The target was Proteophosphoglycan from Alphaproteobacteria: MHITRDGTWHYRGSPIGRKSIVKLFSTVLKLDSEGQYWLETPVERGRIDVEDVPFTAVELDVTGQGRNQRLIFRTNLDEVVTAGPEHSLRVAFDESSGEPSPYVHLRDGLEALLTRAVYYQLAELTVDNPDTGLLGVWSDGVFFALEADEGLVRT

The starting binder was this nanobody, numbered sequentially along its chain: EVQLVESGGGLVKPGGSLRLSCAASGFTVSNYIMFWFRQAPGKEREFVSAIIPDGITDYADSVKGRFTISRDNAKNSLYLQMNSLRAEDTAVYYCVTLKLHGGEFEFYWGQGTLVTVSS

This is the structural model for those sequences.
Amino acid sequence: MHITRDGTWHYRGSPIGRKSIVKLFSTVLKLDSEGQYWLETPVERGRIDVEDVPFTAVELDVTGQGRNQRLIFRTNLDEVVTAGPEHSLRVAFDESSGEPSPYVHLRDGLEALLTRAVYYQLAELTVDNPDTGLLGVWSDGVFFALEADEGLVRT
Amino acid sequence: EVQLVESGGGLVKPGGSLRLSCAASGFTVSNYIMFWFRQAPGKEREFVSAIIPDGITDYADSVKGRFTISRDNAKNSLYLQMNSLRAEDTAVYYCVTLKLHGGEFEFYWGQGTLVTVSS
Repeated sequence: MHITRDGTWHYRGSPIGRKSIVKLFSTVLKLDSEGQYWLETPVERGRIDVEDVPFTAVELDVTGQGRNQRLIFRTNLDEVVTAGPEHSLRVAFDESSGEPSPYVHLRDGLEALLTRAVYYQLAELTVDNPDTGLLGVWSDGVFFALEADEGLVRT
Repeated sequence: EVQLVESGGGLVKPGGSLRLSCAASGFTVSNYIMFWFRQAPGKEREFVSAIIPDGITDYADSVKGRFTISRDNAKNSLYLQMNSLRAEDTAVYYCVTLKLHGGEFEFYWGQGTLVTVSS
């Protein structure tokens, strides 16, 4: 089995078109400490290939304002999470192109890649953090930077 | 070695109920993802319901609230309780599992049991 970057599951080279089946498989999907993905039952586990991350975030709902804002993501498999203390939002930058890849944490190390439409929607909510000077977004009382981390940035 | 034998199909009036059974051999039902699929005449096989080892269940929208999947670990059997049956539920119903074989996941299908919902 293979999961492409858009979150599509493939069986023997063909897309699995039944969302209900894919949702069920996602409940036994595990990520180990070596970064390998498995479908795991009590008696066996089989490795599966994942191009990037196994999910995509396809919808963003925004409630509240300012530091009380809540960013609510829905995945391609209808899992719903609020970015915040339990579900971090991060952006990885490609070393050669600088292209951003934004991710939201779901559970147990499993992540969803934001679609371009969701990422553009998120970028419109960017503010300066007055405490750090970084550009990012507030959700559920947590600030998430959307620009490249300068590391130990000082004024 | 993997065998899945469905039973309990038959003729039933609209609004009626049936309970399908699947006797499994060659593996322990509670350790695997178990499915019910169905195939109506002239149509493709479609997902009906599933249960995973942890006991979490899922259902196709067309049957949710009317059908209940369950298992009996002592009998190594899978069940589908079908209530409020409709003509659209007429199909051959299959018991299915997903198992690792030669490093690859494979679907194993039973022979099916016919359910006919008719006046």

All structures and binding outcomes described here were computed, not measured.

The first mutant combined L98F and F105W in the binder's CDR3. L98 lay against target M1 and F25, and F105 against target L39, G46 and I48. When the pair was modeled, the complex was stabilized, and the mutant became the parent sequence. F98 kept the old contacts and reached target L39, while W105 exchanged target I48 for E44 and hydrogen-bonded to the backbone of G46 and R47. The larger rings probably filled the interface better, though either substitution could have supplied the gain.

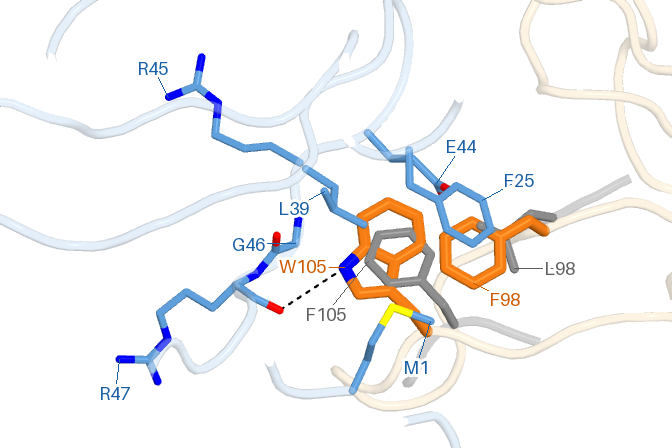
L98F and F105W near target M1, F25, L39 and E44 to R47, with old side chains gray, new ones orange and target residues blue. The close-ups each come from a single predicted structure, whose polar contacts are dashed; the text goes by what most predictions agree on, which may be fewer bonds.

N31L and E104V replaced a CDR1 asparagine resting on target V43 and a CDR3 glutamate that grazed target M1. Per the model, they probably boosted affinity, and both were carried forward. L31 still met V43, while V104 made no lasting contact. Leucine plausibly suited the nonpolar valine better than an amide did, although its effect was not isolated.

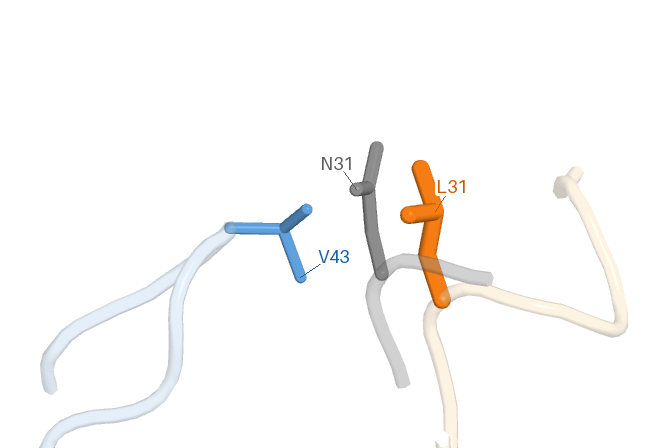
N31L beside target V43.

K99H and L100K altered neighbors in CDR3. K99 brushed target E44, while L100 hydrogen-bonded to E44 through its backbone and lay against E44 and G46. The binder ended up binding far worse in the prediction, so the parent sequence stayed. K100 kept that bond and added one to the backbone of target R45, but binder W105 lost its bond to target R47, and binder D58 its salt bridge to target R18. A positive charge beside R45 may have been unfavorable.

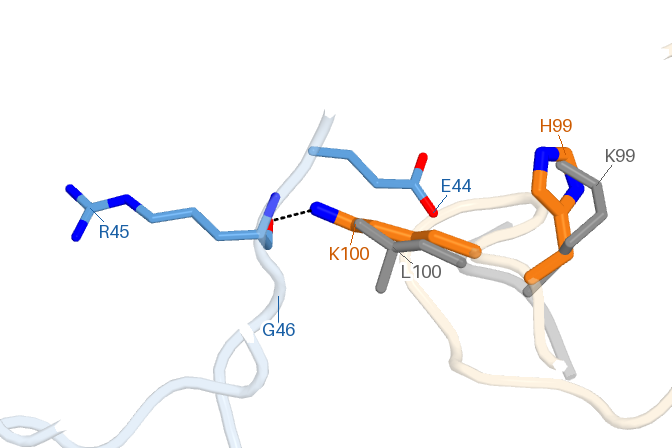
K99H and L100K with target E44, R45 and G46.

Another mutant joined Y32N in CDR1 to I52A, I56Y and D58E in CDR2. Y32 touched target V43, I52 touched target L24, and I56 had no steady partner. D58 formed a salt bridge with target R18 and a hydrogen bond with S20. Predicted affinity increased, and all four substitutions entered the parent sequence. A52 still met L24, Y56 reached target L24 and T27, and N32 made only glancing contact. E58 gave up R18 but kept the S20 bond and lay along target K23. Shrinking position 52 may have made room for the tyrosine to cover this target helix.

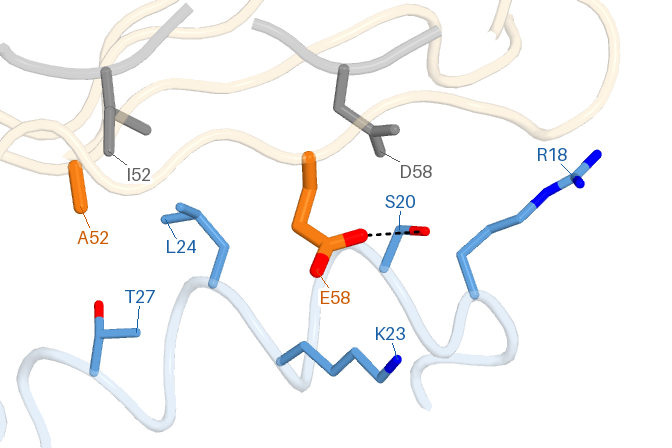
I52A and D58E among target R18, S20, K23, L24 and T27.

L100R and W105R replaced two binder residues lying along target E44 to G46; W105 also touched target L39 and made a backbone hydrogen bond to Y11. Computed affinity fell sharply, and the parent sequence was retained. No reliable bound arrangement emerged, so new contacts could not be assigned. Two positive charges were probably poor replacements for nonpolar packing near target R45.

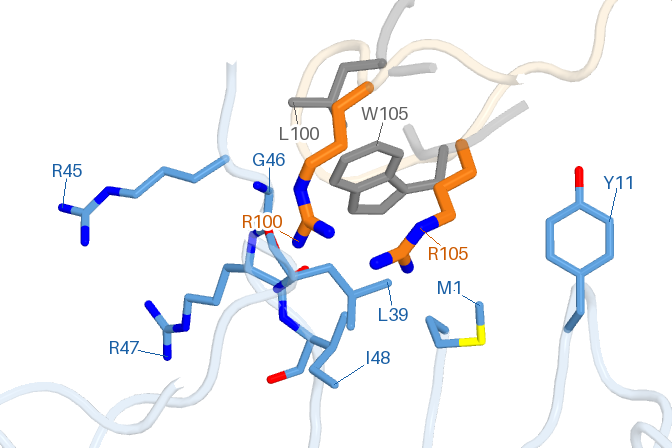
L100R and W105R laid onto the parent's pose, near target Y11, L39 and R45 to I48.

L31A, Y56I, Y59Q and L100Y came together. L31 touched target P42 and V43, Y56 covered L24 and T27, Y59 bonded to S20 through its backbone, and L100 lined the target's E44 strand. The prediction placed this mutant far below the parent sequence, and it was dropped. A31 and Y100 retained their partners, but I56 lost L24, and both Q59 and binder E58 lacked their former S20 bonds. A loosened CDR2 was one likely cause.

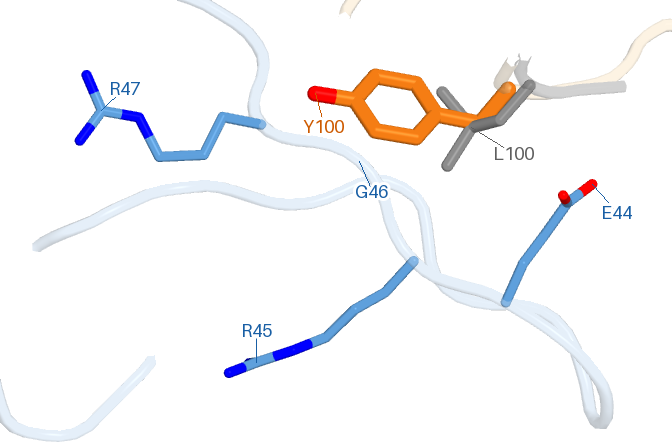
L100Y along target E44 to R47.

E58P and L100R changed the glutamate bonded to target S20 and the leucine along target E44 to G46. When they were modeled, the complex was destabilized, and neither was kept. P58 touched only target L24, and R100 no longer lay against target R45. Proline's inability to make the side-chain hydrogen bond, or repulsion between the arginines, could have been responsible.

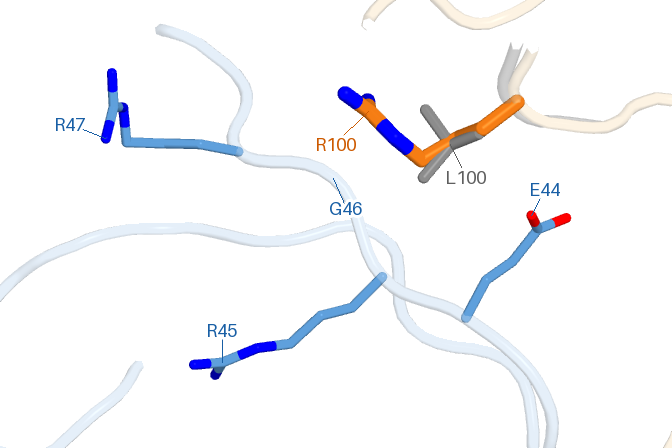
L100R along target E44 to R47.

L31E and A52L altered residues that met target P42 and V43, and target L24, respectively. Per the model, they probably lowered affinity, and the parent sequence stood. E31 lost P42; L52 kept L24, but binder A50 and Y56 lost it. Leucine may have crowded its neighbors, and a carboxylate probably suited the nonpolar P42 and V43 poorly.

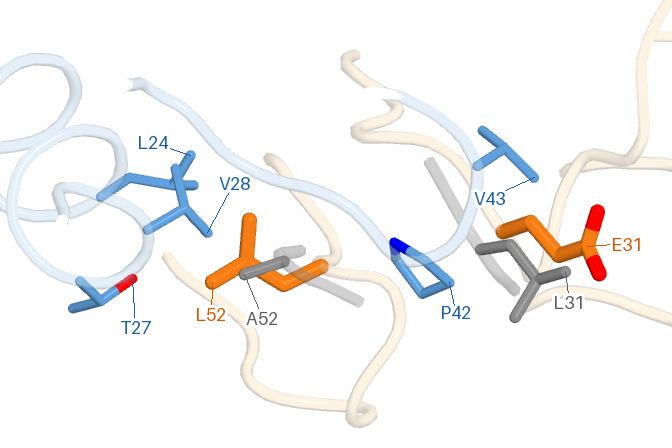
L31E and A52L with target L24, T27, V28, P42 and V43.

I33M and E58L replaced an isoleucine set among target L24, F25 and T41 and the glutamate bonded to target S20. The binder was predicted to bind far worse, and the pair was discarded. M33 traded T41 for target V28, while L58 touched target K23 and L24 without the S20 bond. The new nonpolar contacts apparently could not make up for the lost fit and polar pairing.

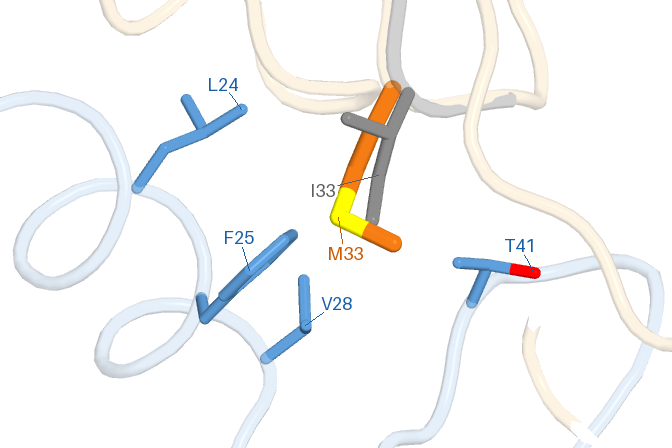
I33M among target L24, F25, V28 and T41.

E106G and F107V fell in CDR3, where E106 formed a salt bridge with target R12 and F107 rested on target Y11 and F25. Modeled affinity decreased, leaving the parent sequence in place. G106 merely grazed Y11, and V107 reached Y11 but not F25. The shorter residues probably sacrificed useful charge pairing and aromatic packing.

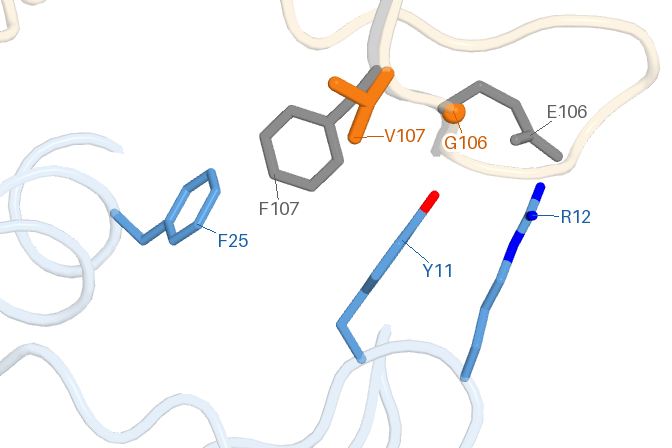
E106G and F107V near target Y11, R12 and F25.

A52V enlarged the alanine on target L24, and V104E restored glutamate at a position with no steady contact. Predicted affinity was about maintained, and the parent sequence was not replaced. V52 added target V28, binder I33 lost L24, and E104 still had no stable partner. The small packing changes may have canceled out.

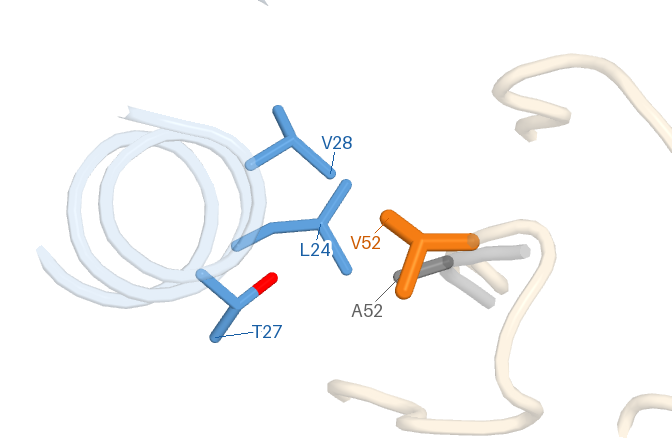
A52V beside target L24, T27 and V28.

Y56I and F98L replaced two rings, one on target L24 and T27, the other on target M1, Y11 and F25. The calculation placed this mutant below the parent sequence, which was kept. I56 retained only T27 and L98 only F25, suggesting that the smaller aliphatic side chains could not span the same surfaces.

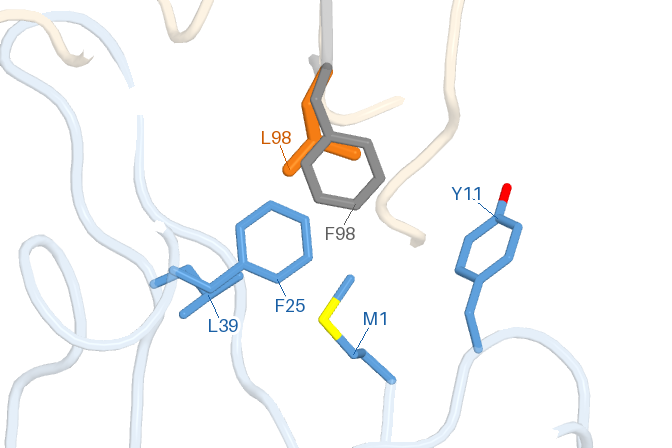
F98L with target M1, Y11, F25 and L39.

Y59R and L100W changed residues whose backbones hydrogen-bonded to target S20 and E44, respectively. When they were modeled, the complex was essentially unaffected, and they were not adopted. Both bonds survived, and W100 lay against target E44 and G46. Reliance on backbone bonds probably gave these positions some freedom of side chain.

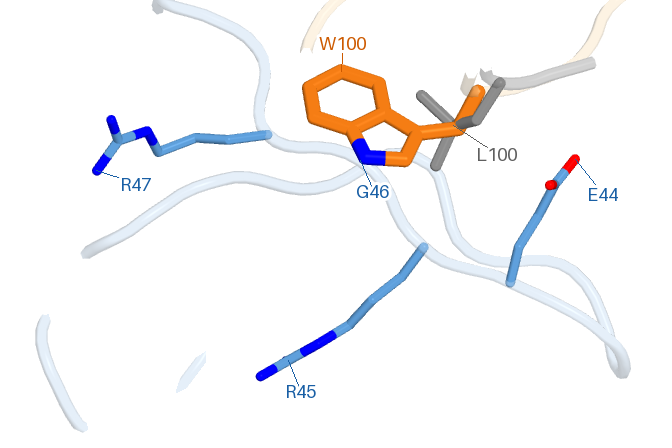
L100W along target E44 to R47.

L31M, N32M and I33S in CDR1 accompanied E58N. L31 met target P42 and V43, N32 skimmed V43 and E44, I33 sat among L24, F25 and T41, and E58 engaged S20 and K23. Per the model, affinity probably dropped greatly, and the mutant was set aside. M31 kept its partners and M32 remained peripheral, but S33 scarcely reached L24, and N58 made only a bond to the backbone of S20. Lost nonpolar bulk at position 33 was a plausible contributor.

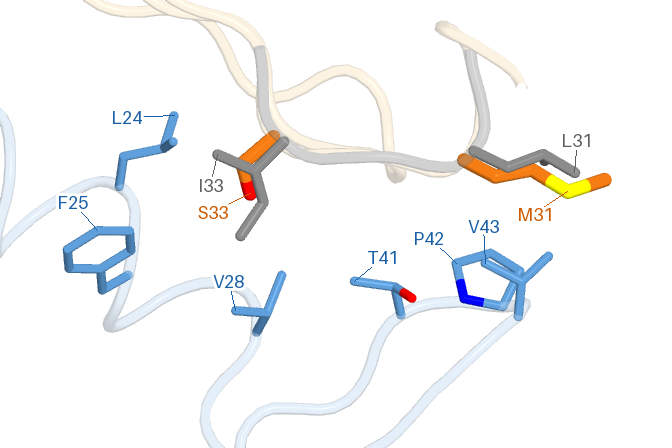
L31M and I33S near target L24, F25, V28 and T41 to V43.

P53N and E106W replaced the CDR2 proline against target T41 and P42 and the glutamate paired with target R12. The binder ended up with weaker predicted binding, so neither was retained. N53 lost T41, and W106 lay against R12 without a salt bridge. Packing on the arginine may have been worth less than complementing its charge.

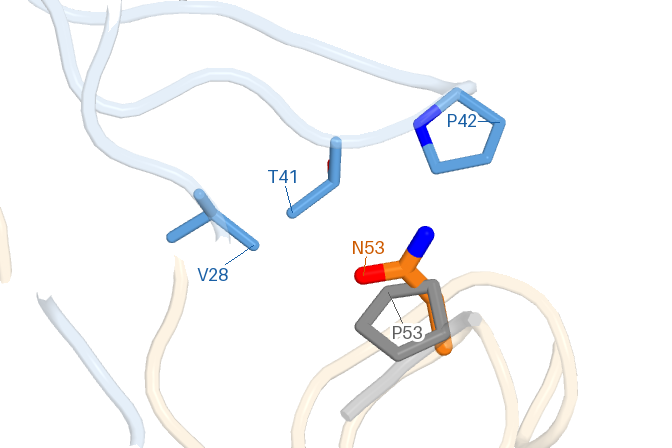
P53N beside target V28, T41 and P42.

Y56I was also paired with F98Y, again changing the residues on target L24 and T27 and on target M1, Y11 and F25. Computed affinity decreased steeply, and the parent sequence remained. I56 lost L24, while Y98 kept the phenylalanine's partners. Because Y56I had fared less badly with F98L, the added hydroxyl may have been costly to bury, though the contacts alone did not explain the difference.

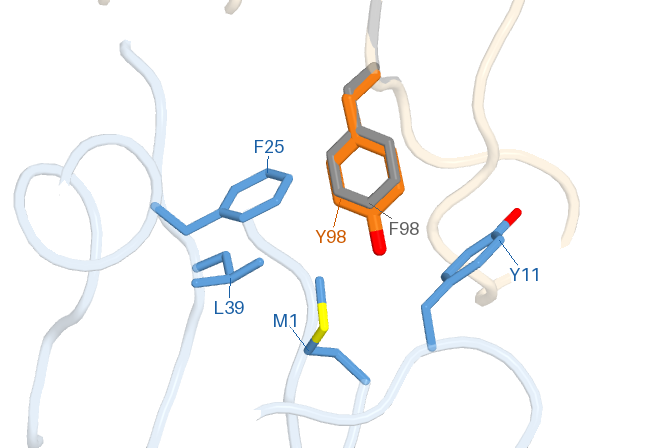
F98Y with target M1, Y11, F25 and L39.

N32R and E58Q altered the asparagine skimming target V43 and E44 and the glutamate bonded to target S20. Expected affinity declined relative to the parent sequence, which stood. R32 formed a salt bridge with E44, but binder K99 lost its own, and Q58 touched S20 without hydrogen-bonding. One charge pair seemingly just displaced another while a polar contact was lost.

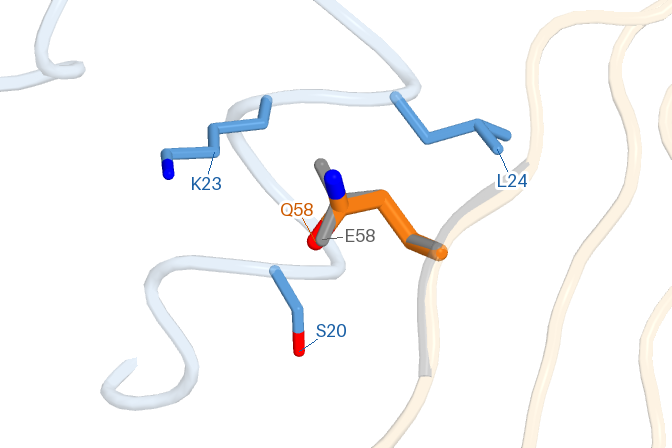
E58Q beside target S20, K23 and L24.

L31P, N32D, I33N and K99R changed the CDR1 stretch facing target L24, F25 and T41 to E44, along with the lysine paired with E44. The prediction put this mutant far below the parent sequence, and it was not kept. P31 held its contacts, but D32 brought a like charge close to E44, N33 retained only L24, and R99 lost the salt bridge. Repulsion and reduced packing probably acted together.

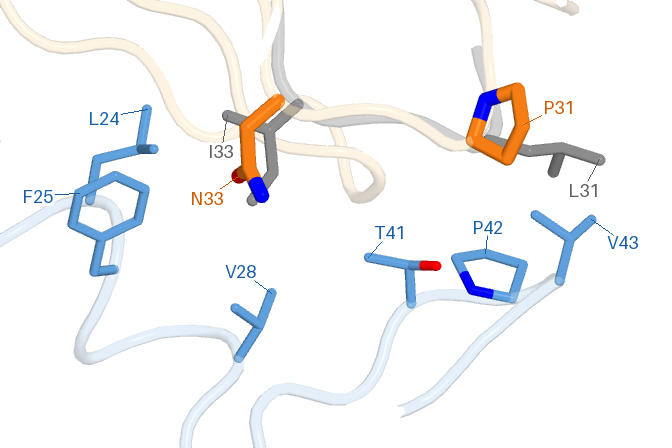
L31P and I33N near target L24, F25, V28 and T41 to V43.

The best design overall carried N31L, Y32N, I52A, I56Y, D58E, L98F, E104V and F105W. It had a confidently modeled interface and was predicted to bind far better than the starting nanobody.

Its sequence was: EVQLVESGGGLVKPGGSLRLSCAASGFTVSLNIMFWFRQAPGKEREFVSAIAPDGYTEYADSVKGRFTISRDNAKNSLYLQMNSLRAEDTAVYYCVTFKLHGGVWEFYWGQGTLVTVSS

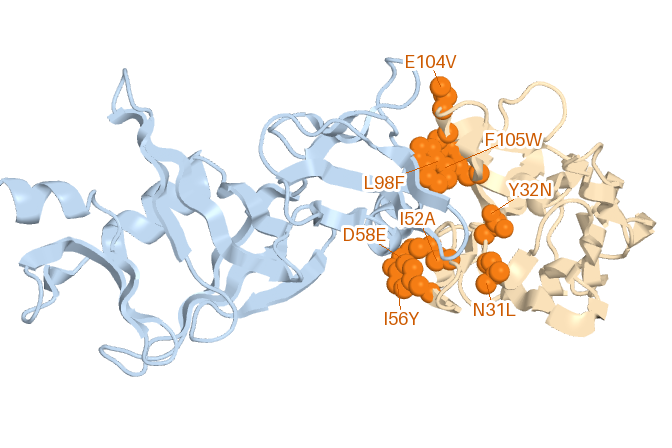
The final complex, with the target pale blue, the binder pale orange and side chains that differ from the start as orange spheres.

The predictions favored a binder that covered target L24, F25 and their surroundings with well-fitted nonpolar groups: isoleucine at 33, a small residue at 52, proline at 53, tyrosine at 56, and phenylalanine at 98 and 107. They also favored leucine at 31 against target P42 and V43, and tryptophan at 105 with leucine or tryptophan at 100 along target E44 to G46. The preferred polar pairs joined binder E58, K99 and E106 to target S20, E44 and R12, respectively.

Mutants fared worse in the model when they carried positive charge at binder positions 100 or 105, acids at 31 or 32, small polar residues at 33, isoleucine at 56, tyrosine at 98, or a replacement for E58. Because every mutant combined substitutions, these preferences for single positions remained inferences.